Side-chain preferences of an antibody against a cupin domain protein

The target is an (S)-ureidoglycine aminohydrolase cupin domain-containing protein from Actinomycetota.

Target sequence: MAVHGVEIWVDGANSAGIWQVSPGPSYFRQDENEVIYVLSGRMTVTPDGGEPLDVGAGDIAVFPLGWAGSWVIHETLRKVYITFG

Starting antibody Fv, numbered sequentially along each chain: VH: QVQLVESGGGVVRPGRSLRLSCAASGFIFSLTDMNWVRQAPGKGLEWVAYISDDGSEKYYRDSVKGRFTISRDDSKNTLYLQMNSLRTEDTAVYYCARSTPIYSKHQLVPDIIDVWGLGTTVTVSS VL: DIVMTQSPLSLSVTPGEPASISCRSSQSLVNSNGYTLLDWYLQKPGHSPQLLIYLVSKRLSGVPDRFSGSGSGTEYTLKISRVEAEDVGVYYCMQGLQHPYTFGQGTKLEIK

All structures here are models, and all effects on binding are estimates that no experiment has tested.

Round 1. Light K58R, in CDR-L2, is predicted to be neutral. Lysine and arginine both lie against target D31 and form a salt bridge with it, so either positive side chain seems to serve. The starting design remains the incumbent.

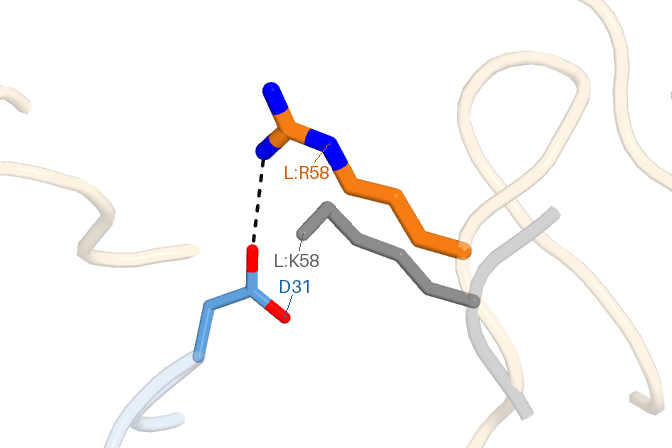
Light K58R beside target D31, with the old side chain in gray, the new one in orange and the target in blue. Dashes in these pictures mark polar contacts in a single prediction; only those that persist from model to model count as bonds in the text.

Round 2. Heavy F27L, in CDR-H1, leaves predicted affinity about the same and is not kept. Phenylalanine rests against target Y27, whereas leucine only grazes target Y27 and D48. This aromatic contact apparently contributes little.

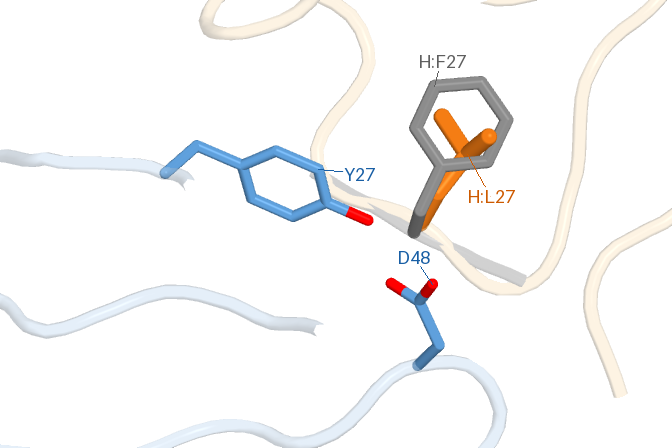
Heavy F27L with target Y27 and D48.

Round 3. Heavy H106Q, in CDR-H3, is favored by the calculation and joins the incumbent. Like histidine, glutamine contacts target W19 and Y81 and hydrogen-bonds to target E34 and K79. It adds a backbone hydrogen bond with target W19, while heavy Y103 gains a hydrogen bond to target K79. The flexible amide may fit this partly polar, partly aromatic site better than a rigid ring.

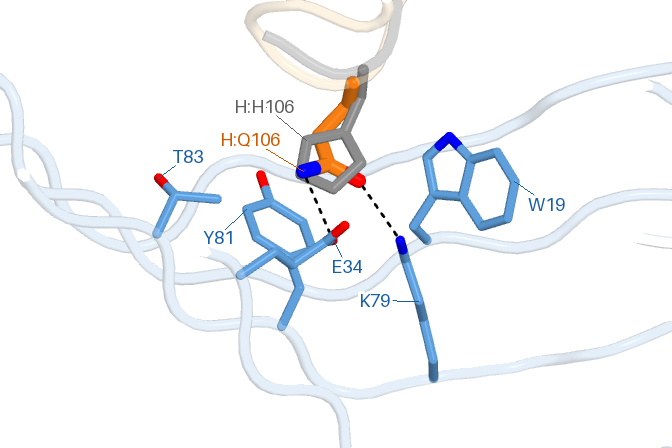
Heavy H106Q among target W19, E34, K79, Y81 and T83.

Round 4. With heavy T100S and S104G, both in CDR-H3, predicted affinity decreases sharply, and neither is kept. In the incumbent, heavy T100 touches target Y27, F28 and R29, and heavy S104 touches target D31. The variant cannot be placed reliably on the target, so its contacts are unknown, and neither mutation can be singled out.

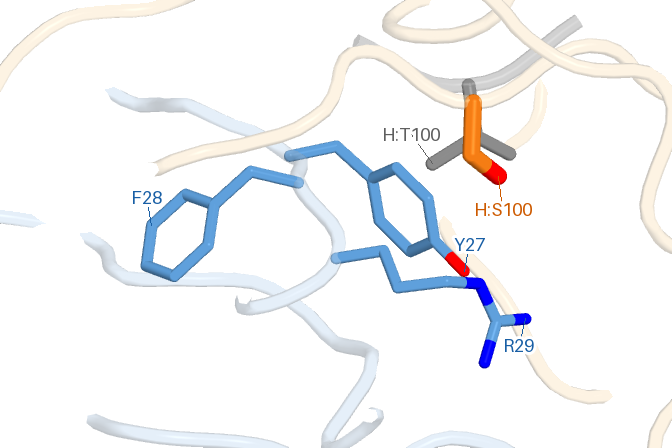
Heavy T100S with target Y27, F28 and R29.

Round 5. Light Y54R, in the framework, is expected to reduce affinity and is dropped. Tyrosine lies against target D31 and hydrogen-bonds to it. Arginine substitutes a salt bridge, and heavy I102 loses contact with target R29. Since light K58 already pairs with that aspartate, another charge may not repay the loss of the ring.

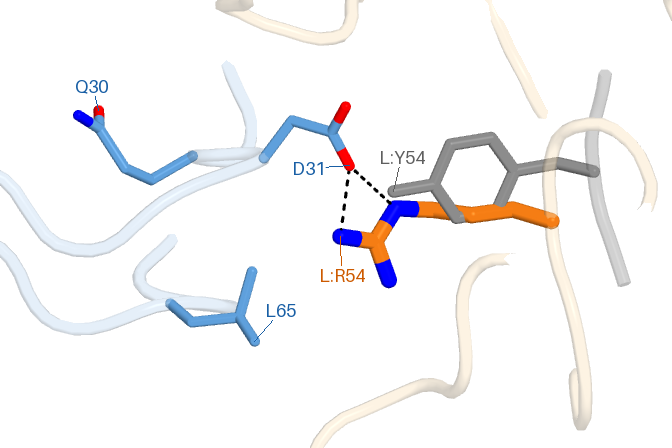
Light Y54R near target Q30, D31 and L65.

Round 6. Heavy R98Y, at the base of CDR-H3, is inferior by the score, so arginine stays. Tyrosine preserves the packing and hydrogen bond with target Y27 but gives up the salt bridge to target D48. That pairing seems to outweigh any repulsion between the arginine and nearby target R29.

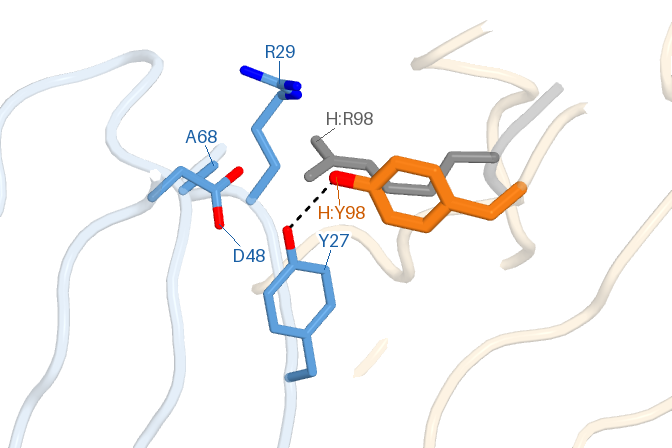
Heavy R98Y with target Y27, R29, D48 and A68.

Round 7. Heavy T100V is predicted to be strongly beneficial and is carried forward. Threonine touches target Y27, F28 and R29; valine keeps only Y27. Around it, heavy I28 and P101 gain contact with target Y27 as heavy R98 loses it, and heavy P101 also meets target F28. Exchanging a hydroxyl for a methyl plausibly suits this aromatic patch and lets the neighbors settle against it.

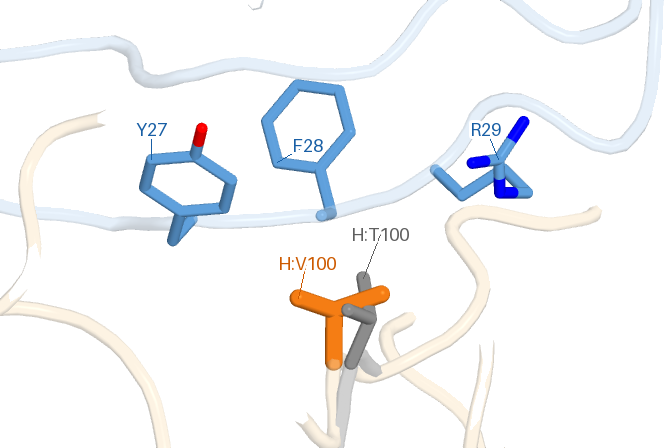
Heavy T100V beside target Y27, F28 and R29.

Round 8. Heavy Q106G is strongly disfavored by the calculation and is discarded. Glycine loses the hydrogen bonds to target E34 and K79 and the contact with target Y81, and only brushes target W19. Heavy Y103 also loses its contacts with target Q30 and K79, suggesting that glutamine anchors this stretch of the loop.

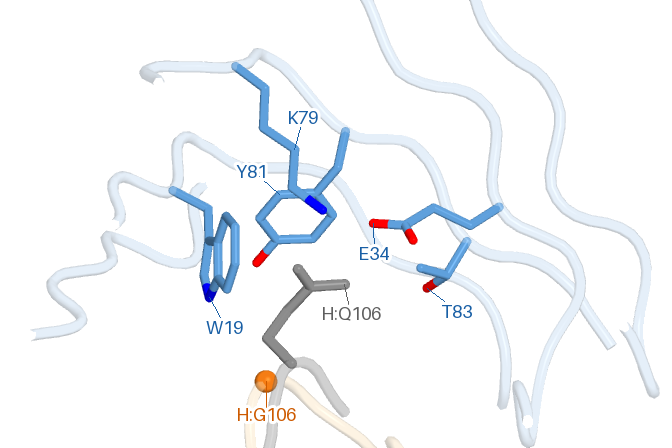
Heavy Q106G with target W19, E34, K79, Y81 and T83.

Round 9. Heavy I113L in CDR-H3 and light L37V in CDR-L1 are together predicted to be neutral, and the incumbent stands. Neither position holds a lasting contact with the target before or after. Heavy I28 loses its contact with target Y27 at no evident cost.

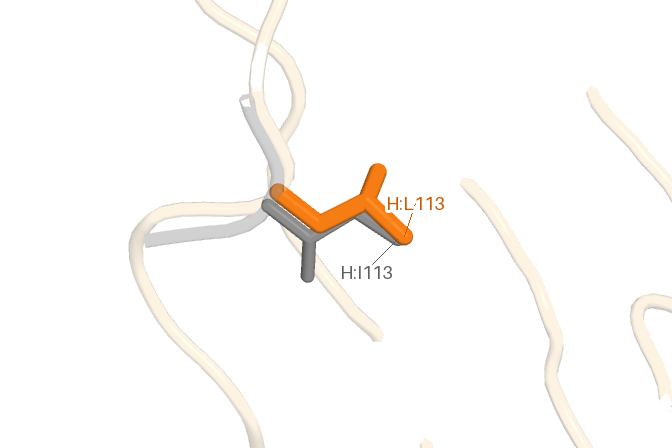
Heavy I113L, with no target residue near enough to draw.

Round 10. Light L37V alone makes little difference to predicted affinity and is not adopted. Valine, like leucine, does not engage the target, and heavy I28 again parts from target Y27. The neutrality of the previous pair therefore probably hides no large opposing effects.

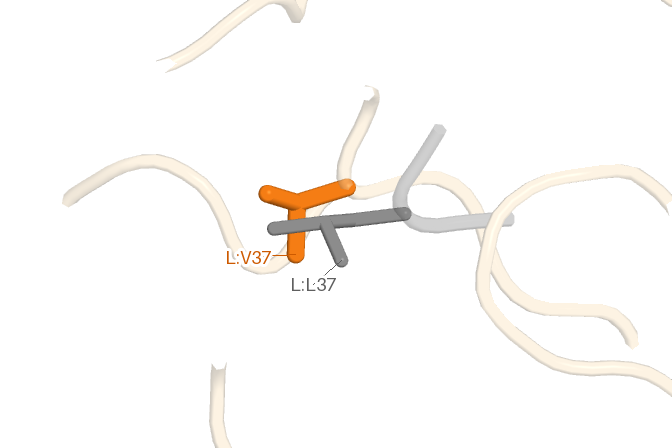
Light L37V, with no target residue in drawing range.

Round 11. Heavy Q106A with L108D, both in CDR-H3, is predicted to be strongly deleterious and is rejected. Of glutamine's partners, alanine retains only target W19, while aspartate abandons leucine's contact with target F28. Heavy S104 and K105 also release target D31 and E32. Lost hydrogen bonds and a charge near an aromatic surface could both contribute.

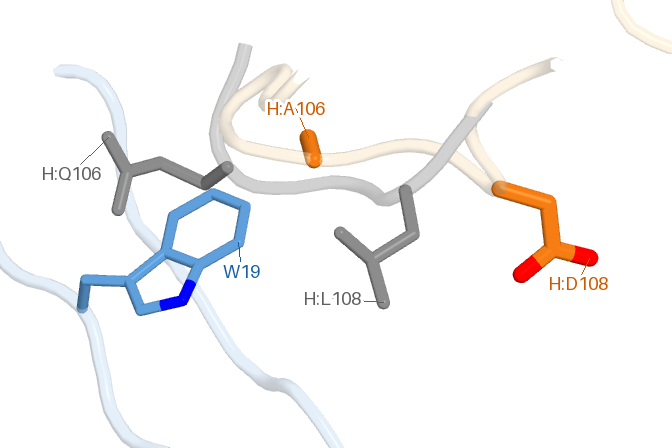
Heavy Q106A and L108D near target W19, with the old binder superimposed on the new pose.

Round 12. Heavy S104N decreases predicted affinity, so serine stays. Both residues touch target D31 and hydrogen-bond to it, leaving the result unexplained by contacts. The larger amide may simply fit less comfortably.

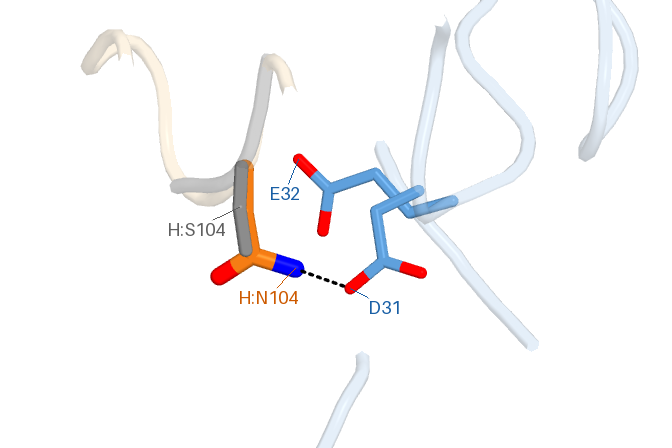
Heavy S104N beside target D31 and E32.

Round 13. Heavy K105G, in CDR-H3, is about level with the incumbent by the score and is not retained. The backbone hydrogen bond to target E32 survives, which suggests that the lysine side chain is dispensable.

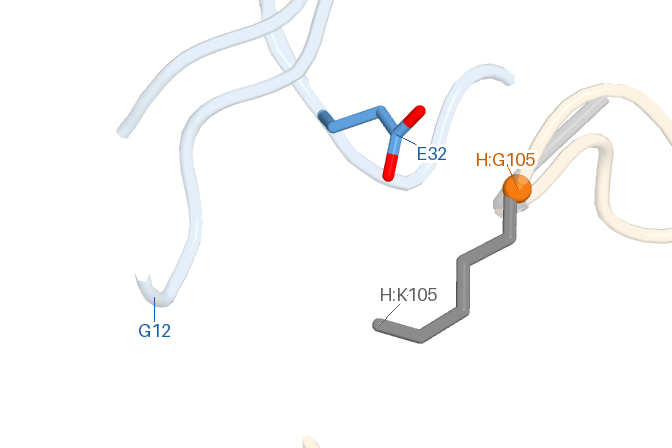
Heavy K105G with target G12 and E32.

Round 14. Heavy Y103H and Q106L, in CDR-H3, are together expected to reduce affinity greatly and are set aside. Histidine keeps the backbone bonds to target R29 and D31 and adds contact with target W19, but loses tyrosine's bond to target K79. Leucine touches target G5 and Y81, yet its side chain cannot hydrogen-bond to target E34 or K79. Light Y54 also loses its bond to target D31. The depleted polar network is a likely cause, though each mutation's share is unknown.

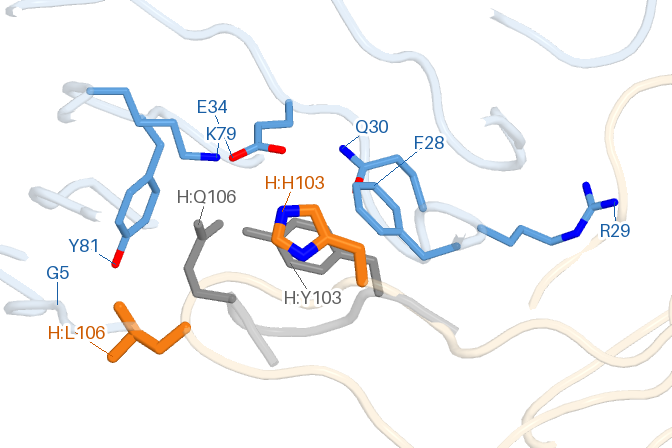
Heavy Y103H and Q106L among target G5, F28, R29, Q30, E34, K79 and Y81.

Round 15. Heavy K105Y with I112Q, both in CDR-H3, is far inferior by the score, and the incumbent holds. Tyrosine only skims target E32, without the backbone hydrogen bond, and glutamine loses isoleucine's faint contact with target R29. Either mutation might disturb the loop's shape; this round cannot separate them.

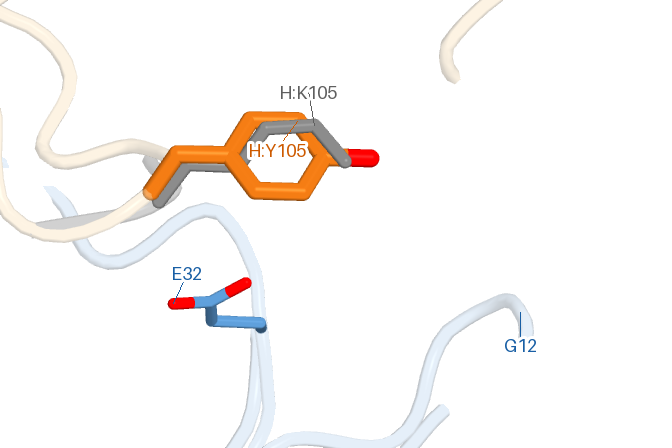
Heavy K105Y near target G12 and E32.

Round 16. Heavy S104V with light L60Q, in CDR-L2, is strongly disfavored by the calculation, and neither is kept. Valine touches target D31 and E32 but lacks the hydroxyl for serine's hydrogen bond to D31. Glutamine replaces leucine's packing against target R29 with a hydrogen bond. Either change in polarity could be responsible.

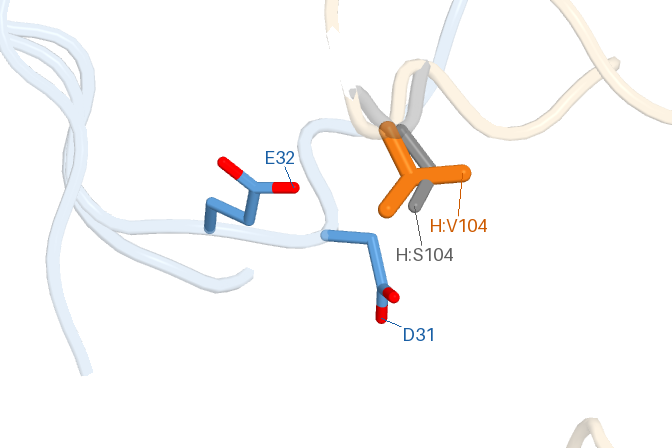
Heavy S104V with target D31 and E32.

Round 17. With heavy L108W and V109G, in CDR-H3, predicted affinity increases, and both enter the incumbent. Leucine reaches only target F28, whereas tryptophan spreads across target M1, V3, W19, S26 and F28. Light S61 also gains a hydrogen bond to the backbone of target L65. Heavy position 109 makes no persistent target contact in either form. The broad indole may cover this largely nonpolar surface while glycine helps the loop adjust, but the credit belongs to the pair.

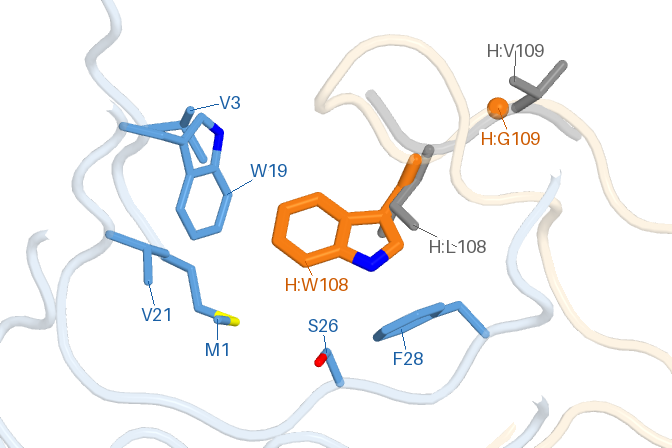
Heavy L108W and V109G with target M1, V3, W19, V21, S26 and F28.

Round 18. Heavy I102K, in CDR-H3, is predicted to be deleterious and is dropped. Lysine still lies against target R29 and D31, but hydrogen bonds from heavy S104 to target D31 and from light S61 to target L65 disappear. A flexible, positive side chain beside target R29 may unsettle the fit.

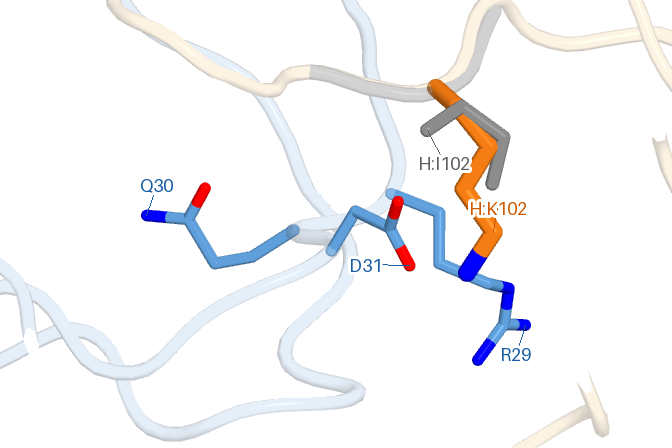
Heavy I102K beside target R29, Q30 and D31.

The best design carries heavy T100V, H106Q, L108W and V109G. Its predicted affinity is far above that of the start, and its interface is modeled with confidence.

Final sequence: VH: QVQLVESGGGVVRPGRSLRLSCAASGFIFSLTDMNWVRQAPGKGLEWVAYISDDGSEKYYRDSVKGRFTISRDDSKNTLYLQMNSLRTEDTAVYYCARSVPIYSKQQWGPDIIDVWGLGTTVTVSS VL: DIVMTQSPLSLSVTPGEPASISCRSSQSLVNSNGYTLLDWYLQKPGHSPQLLIYLVSKRLSGVPDRFSGSGSGTEYTLKISRVEAEDVGVYYCMQGLQHPYTFGQGTKLEIK

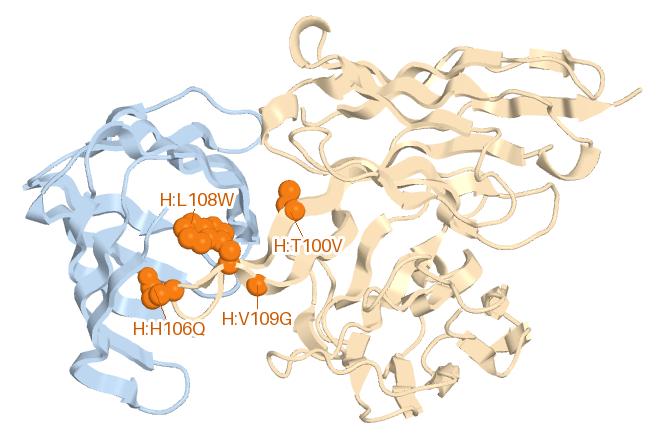
The whole final complex, with the target in pale blue, the binder in pale orange and side chains that differ from the start as orange spheres.

The predictions favor a binder whose heavy CDR-H3 runs along target residues 27 to 32, held by backbone hydrogen bonds from heavy positions 101, 103 and 105. Against the aromatic surface of target Y27, F28 and W19, they prefer nonpolar partners: valine at heavy 100, and tryptophan at heavy 108 in combination with glycine at 109.

At the charged sites, they favor glutamine at heavy 106 to bond with target E34 and K79, arginine at heavy 98 to pair with target D48, and a small serine at heavy 104 and tyrosine at light 54 around target D31. Light 58 accepts lysine or arginine, and the conservative changes tried at heavy 27, heavy 113 and light 37 matter little.

The calculations argue against removing the hydrogen-bonding side chain at heavy 106, enlarging heavy 104, losing the charge at heavy 98, or adding positive charge at heavy 102 or light 54. Keeping heavy Y103 and light L60, and avoiding an acid at heavy 108, also look prudent, although that evidence comes only from paired mutations.